User: The target is a KTSC domain-containing protein from Bacteroidota: MPSSVVLRINYHLELKALTVTFISGEIYLYENVPEKIYKEFKASVSKGNYLNRKIKKCYRAKKVL

The starting antibody Fv, numbered sequentially along each chain, is: VH: QVQLQQSGPELVRPGVSVKISCKGSGYDFGDHLLHWVKQSHAESLEWIGVINAQSSKKNYNQKFKDKATMTVDISSSTAYLELARLTSEDSAIYYCARDKQLLLFFDYWGQGTLVTVSS VL: DIVMTQTPKFLLVSAGDKVTITCKASQSDEFGHTWYQQKPGQSPKLLIYYASIRFAGVPDRFTGSGYGTDFTFTISTVQAEDLAVYFCQQGYGRHNTFGGGTKVEIK

Reply: All structures and binding changes here are computed predictions, unconfirmed by measurement.

User: What does heavy L33Q + light F31L do? Heavy Leu33 rests on target Ile27, and light Phe31 on target Leu15, Ala17, Leu29 and Glu31.

Reply: The modelled interface deteriorates, and no reliable pose emerges. Making one side chain polar and shrinking the other may weaken their hold on this largely hydrophobic surface.

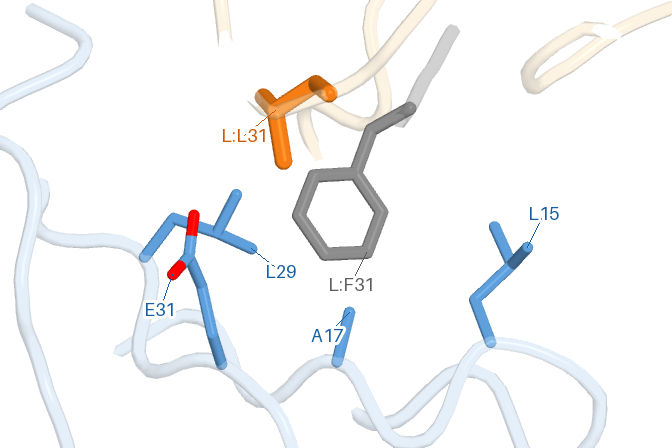
Light F31L near target Leu15, Ala17, Leu29 and Glu31, with old side chains gray, new ones orange and target residues blue. Dashes in these pictures mark polar contacts in a single prediction; the text follows the consensus of the predictions, so the two can differ.

User: What about heavy N59V + Q101H + L103I with light G32L? Heavy Asn59 touches target Leu65, Gln101 hydrogen-bonds to target Arg8, and Leu103 grazes target His12. Light Gly32 has no stable contact.

Reply: This candidate is predicted to be neutral. Val59 keeps Leu65, Ile103 packs against His12, His101 loses the hydrogen bond, and Leu32 finds no partner. Gains and losses may cancel.

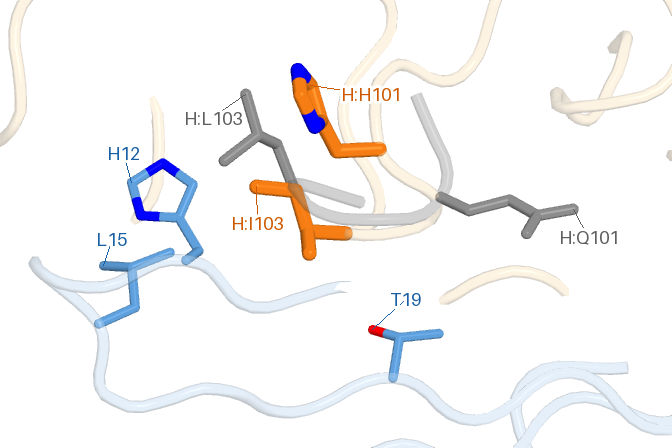
Heavy L103I + Q101H near target His12, Leu15 and Thr19, with the old binder overlaid on the new pose.

User: And heavy V50A + K57H + L104Q with light R94W? Heavy Val50 brushes target Leu65, Lys57 lies against target Gly25, Glu26 and Leu65, and Leu104 meets target Leu29. Light Arg94 touches target Val64 and the like-charged Lys63.

Reply: It is predicted to bind more weakly. The pose is too uncertain to assign contacts, though losing aliphatic surface on the heavy chain could contribute.

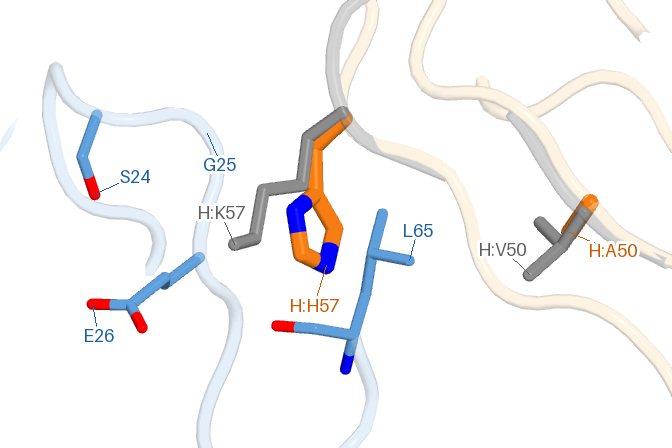
Heavy K57H + V50A overlaid on the earlier pose, near target Gly25, Glu26 and Leu65.

User: Consider heavy N52L + S55V with light D29V + R94G. Heavy Asn52 hydrogen-bonds to the target's Gly25 backbone and touches Leu65, while Ser55 skims target Ser24 and Gly25. Light Asp29 salt-bridges target Lys62, and Arg94 lies against Lys63 and Val64.

Reply: The modelled interface is about level. Val55 settles on Gly25, Leu52 and Gly94 make only faint contacts, and Val29 makes none. Light Glu30 takes over the Lys62 bridge and heavy Gln54 bonds to target Arg8, perhaps compensating.

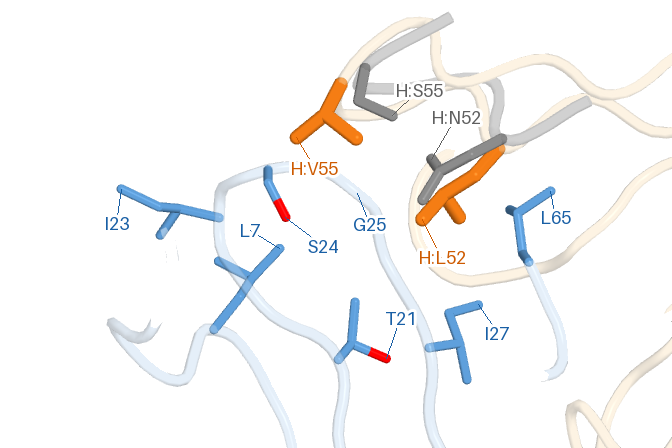
Heavy N52L + S55V near target Thr21, Gly25, Ile27 and Leu65.

User: How does heavy L102K + light G32Y fare? Heavy Leu102 touches target Asn10, while light Gly32 has no steady partner.

Reply: The modelled interface improves, making this the parent sequence. Lys102 hydrogen-bonds to target Thr21 and lies on Ile27, despite the nearby positive Arg8. Tyr32 bonds to target Glu31 and packs against Lys62. Both combine a nonpolar body with a polar tip, which may outweigh the loss of light Asp29's salt bridge.

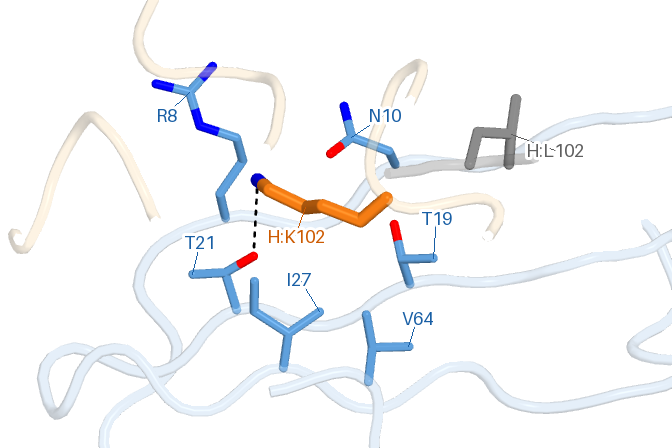
Heavy L102K near target Arg8, Thr21 and Ile27, with the old binder overlaid on the new pose.

User: What follows from heavy Q54E + light I53Y? Heavy Gln54 only grazes target Leu7 and Arg8, as light Ile53 does target Leu15.

Reply: The pair is predicted to be beneficial and is carried forward. Glu54 packs on Leu7 and salt-bridges Arg8, while Tyr53 covers target Glu14 and Leu15. A complementary charge and a broad ring plausibly firm up two marginal contacts.

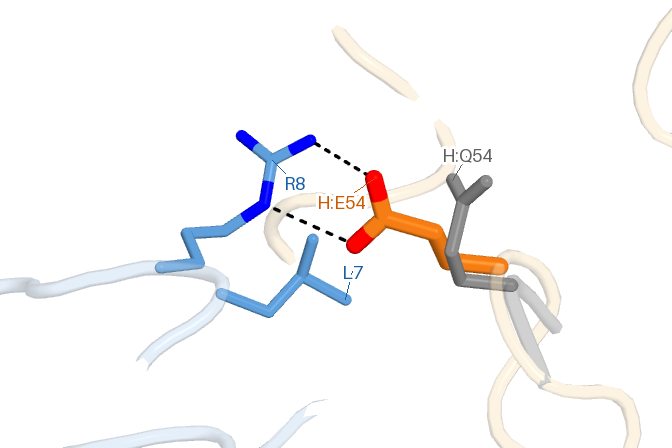
Heavy Q54E beside target Leu7 and Arg8.

User: Take heavy D31E + E54A with light Y53N + F55H. Heavy Asp31 salt-bridges target Arg8 and hydrogen-bonds to Asn10. Heavy Glu54 and light Tyr53 hold the contacts just described, and light Phe55 has none.

Reply: Weaker binding is predicted. Heavy Glu31 preserves the aspartate's contacts, but Ala54 loses Leu7 and Arg8, Asn53 scarcely reaches Leu15, and His55 adds nothing. Heavy Asp28 also loses a bridge to Arg8. Removing the acid and the ring is the likely cost.

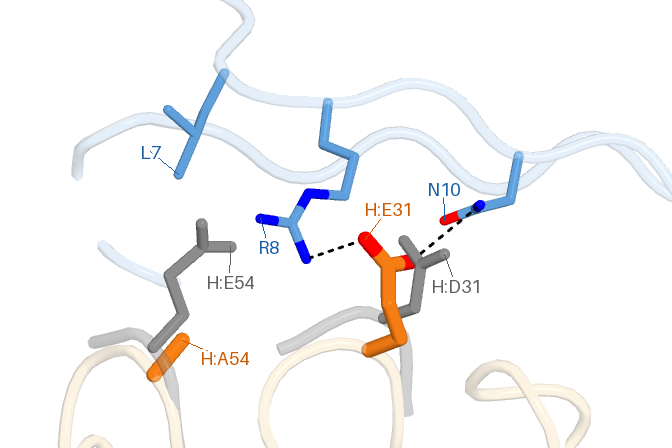
Heavy D31E + E54A near target Leu7, Arg8 and Asn10.

User: What about heavy G30A + K102Y? Gly30 brushes target Arg8. Lys102 sits near that arginine, bonds to target Thr21 and touches Thr19 and Ile27.

Reply: This candidate is predicted to be deleterious. Ala30 makes no lasting contact. Tyr102 keeps the packing but bonds to Arg8 instead of Thr21, while heavy Leu33 leaves Ile27 and heavy Asp28 loses its Arg8 bridge. The ring may displace its neighbours.

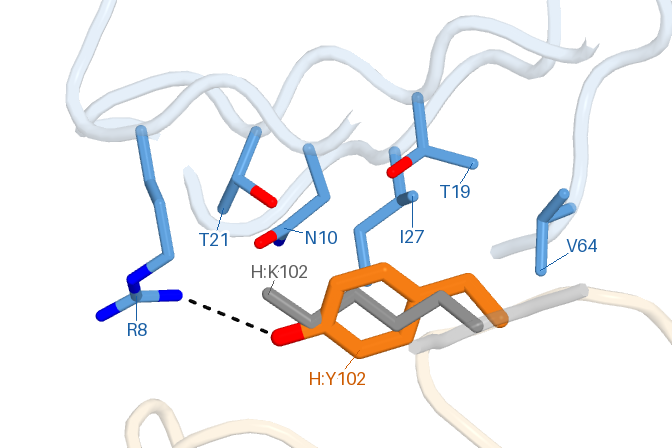
Heavy K102Y near target Arg8, Thr19, Thr21 and Ile27.

User: And heavy N52L + light Y50G? Heavy Asn52 now only skims target Thr21, Gly25, Ile27 and Leu65. Light Tyr50 rests on target Leu15.

Reply: It is predicted to bind much more tightly and becomes the parent sequence. Leu52 packs on Gly25, and Gly50 hardly touches Leu15. Heavy Gln101 shifts from target Asn10 to His12, and heavy Leu103 gains target Ala17 and Thr19. Removing the ring may let that heavy-chain loop seat better, although neither substitution is isolated.

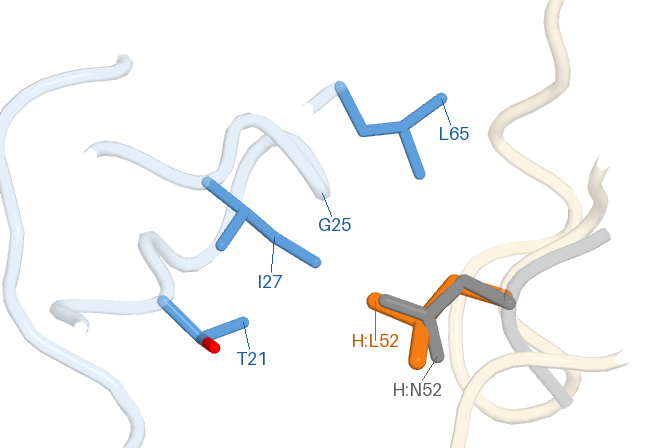
Heavy N52L near target Thr21, Gly25, Ile27 and Leu65.

User: What does heavy D31E + light R94L do? Heavy Asp31 bridges target Arg8, and light Arg94 sits near the positive target Lys63.

Reply: Predicted binding is essentially unchanged. Glu31 keeps the bridge, and Leu94 packs against Lys63. Relief of repulsion may be offset by heavy Leu52 and Leu103 slipping off target Gly25 and Thr19, respectively.

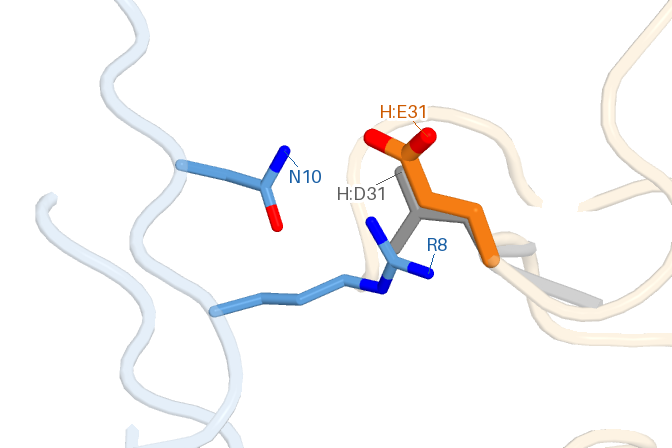
Heavy D31E beside target Arg8 and Asn10.

User: Consider heavy Q101T + L103G with light F31W + Y49S. Heavy Gln101 touches target His12, and Leu103 spans target His12, Ala17, Thr19 and Leu29. Light Phe31 meets target Leu29, Lys62 and Val64. Light Tyr49, a framework residue, covers target His12 and Leu15 and bonds to Glu14.

Reply: The modelled interface deteriorates. Thr101 gains a backbone hydrogen bond to Thr19, and Trp31 retains Leu29 and Lys62, but Gly103 and Ser49 keep almost no contact. Stripping two well-packed side chains probably dominates.

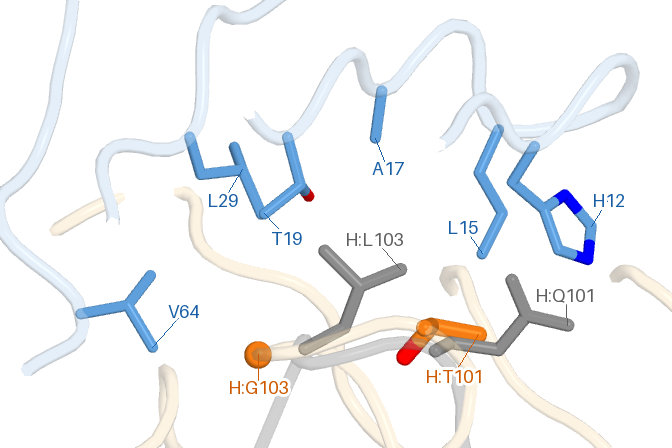
Heavy L103G + Q101T near target His12, Ala17, Thr19 and Leu29.

User: How about heavy L52F + L104F + F105V with light Y53S? Heavy Leu52 touches target Gly25, Leu104 meets target Val64, and Phe105 grazes target Leu15. Light Tyr53 covers target Glu14 and Leu15 and bonds to the Glu14 backbone.

Reply: Much weaker binding is predicted. Phe52 reaches target Thr21, Ile27 and Leu65, and Phe104 keeps Val64, but Val105 and Ser53 have little or no contact. Heavy Lys102 loses its Thr21 bond and heavy Leu33 loses Ile27. Crowding by Phe52 and loss of the tyrosine could both matter.

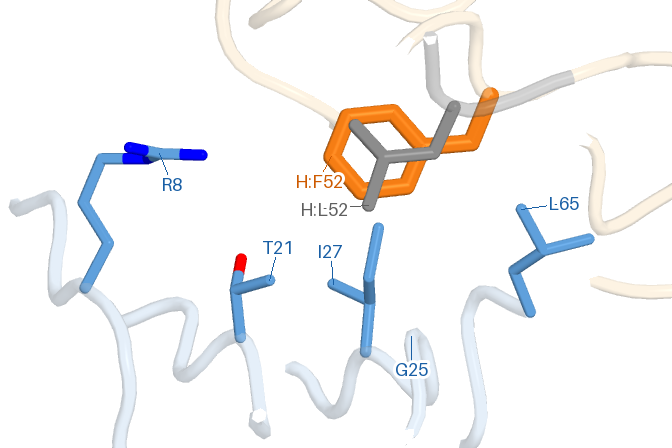
Heavy L52F near target Thr21, Gly25, Ile27 and Leu65.

User: What comes of heavy D31E + S55V with light G93T + R94L? Heavy Asp31 bridges target Arg8, and Ser55 skims target Ser24 and Gly25. Light Gly93 and Arg94 lie near target Lys63.

Reply: The modelled interface improves, and all four enter the parent sequence. Glu31 keeps its bridge, Val55 replaces heavy Leu52 against Gly25, Leu94 reaches target Leu65, and Thr93 has no steady contact. Light Glu30 gains a bridge to target Arg60. Since D31E + R94L alone is predicted to be neutral, S55V, G93T or both seem necessary, perhaps by adjusting how the loops sit.

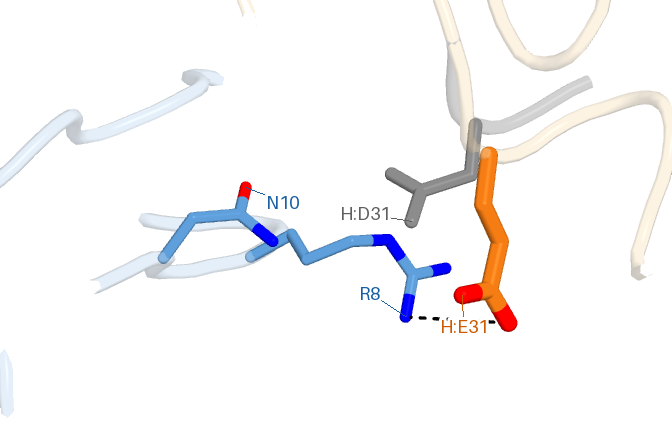
Heavy D31E near target Arg8 and Asn10.

User: And heavy K102I + light G50Y? Heavy Lys102 bonds to target Thr21 and lies on Ile27, near Arg8. Light Gly50 barely reaches target Leu15.

Reply: This is predicted to be strongly deleterious. Ile102 packs on target Thr19, Ile27 and Val64 but cannot make the side-chain hydrogen bond. Tyr50 regains Leu15, while heavy Gln101 leaves target His12 and heavy Leu103 leaves target Ala17. The lost bond and a displaced loop may both contribute.

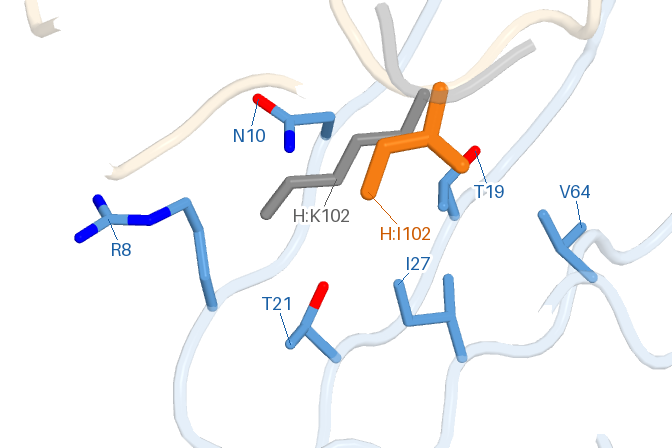
Heavy K102I near target Thr19, Thr21, Ile27 and Val64.

User: What about heavy F106L + light G50Y? Heavy Phe106 has no stable target contact, and light Gly50 just brushes target Leu15.

Reply: The candidate is predicted to bind more weakly. Leu106 makes no contact either. Tyr50 packs on Leu15, and again heavy Gln101 and Leu103 lose His12 and Ala17. The repetition suggests that the ring hinders this loop, though an indirect effect of F106L remains possible.

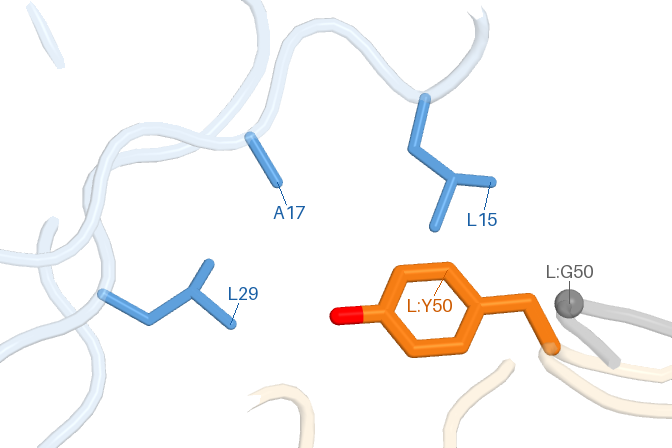
Light G50Y near target Leu15, Ala17 and Leu29.

User: Which design is best overall, and what does this target want?

Reply: The best carries heavy D31E + N52L + Q54E + S55V + L102K and light G32Y + Y50G + I53Y + G93T + R94L. It has a confidently modelled interface and is predicted to bind far more tightly than the start: VH: QVQLQQSGPELVRPGVSVKISCKGSGYDFGEHLLHWVKQSHAESLEWIGVILAEVSKKNYNQKFKDKATMTVDISSSTAYLELARLTSEDSAIYYCARDKQKLLFFDYWGQGTLVTVSS VL: DIVMTQTPKFLLVSAGDKVTITCKASQSDEFYHTWYQQKPGQSPKLLIYGASYRFAGVPDRFTGSGYGTDFTFTISTVQAEDLAVYFCQQGYTLHNTFGGGTKVEIK

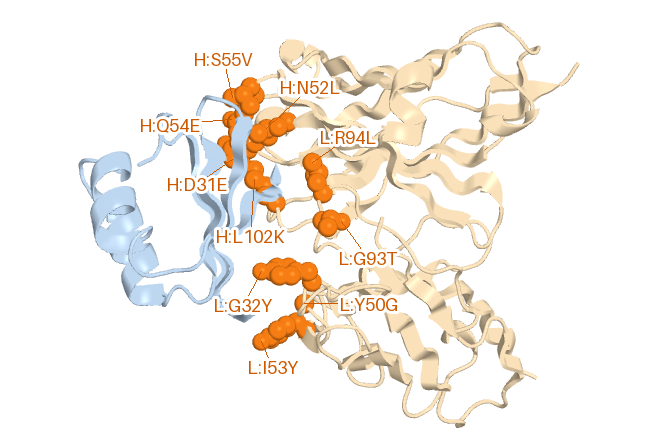
The final complex, target pale blue and binder pale orange, with changed side chains as orange spheres.

The predictions favor acids at heavy 31 and 54 around target Arg8, and lysine at heavy 102 to reach target Thr21 across Ile27. They favor aliphatic side chains at heavy 33, 55, 103 and 104, meeting target Ile27, Gly25, the Ala17–Thr19–Leu29 patch and Val64, respectively. On the light chain, they favor tyrosines at 49 and 53 over the target's His12–Leu15 stretch, Phe31 against Leu15, and Tyr32 between target Glu31 and Lys62, with only glycine at 50.

They disfavor a ring at light 50 or heavy 52, tyrosine or isoleucine at heavy 102, and trimming heavy 54, heavy 103 or the contacting light-chain rings. Every candidate combines substitutions, so these preferences for individual positions remain inferences.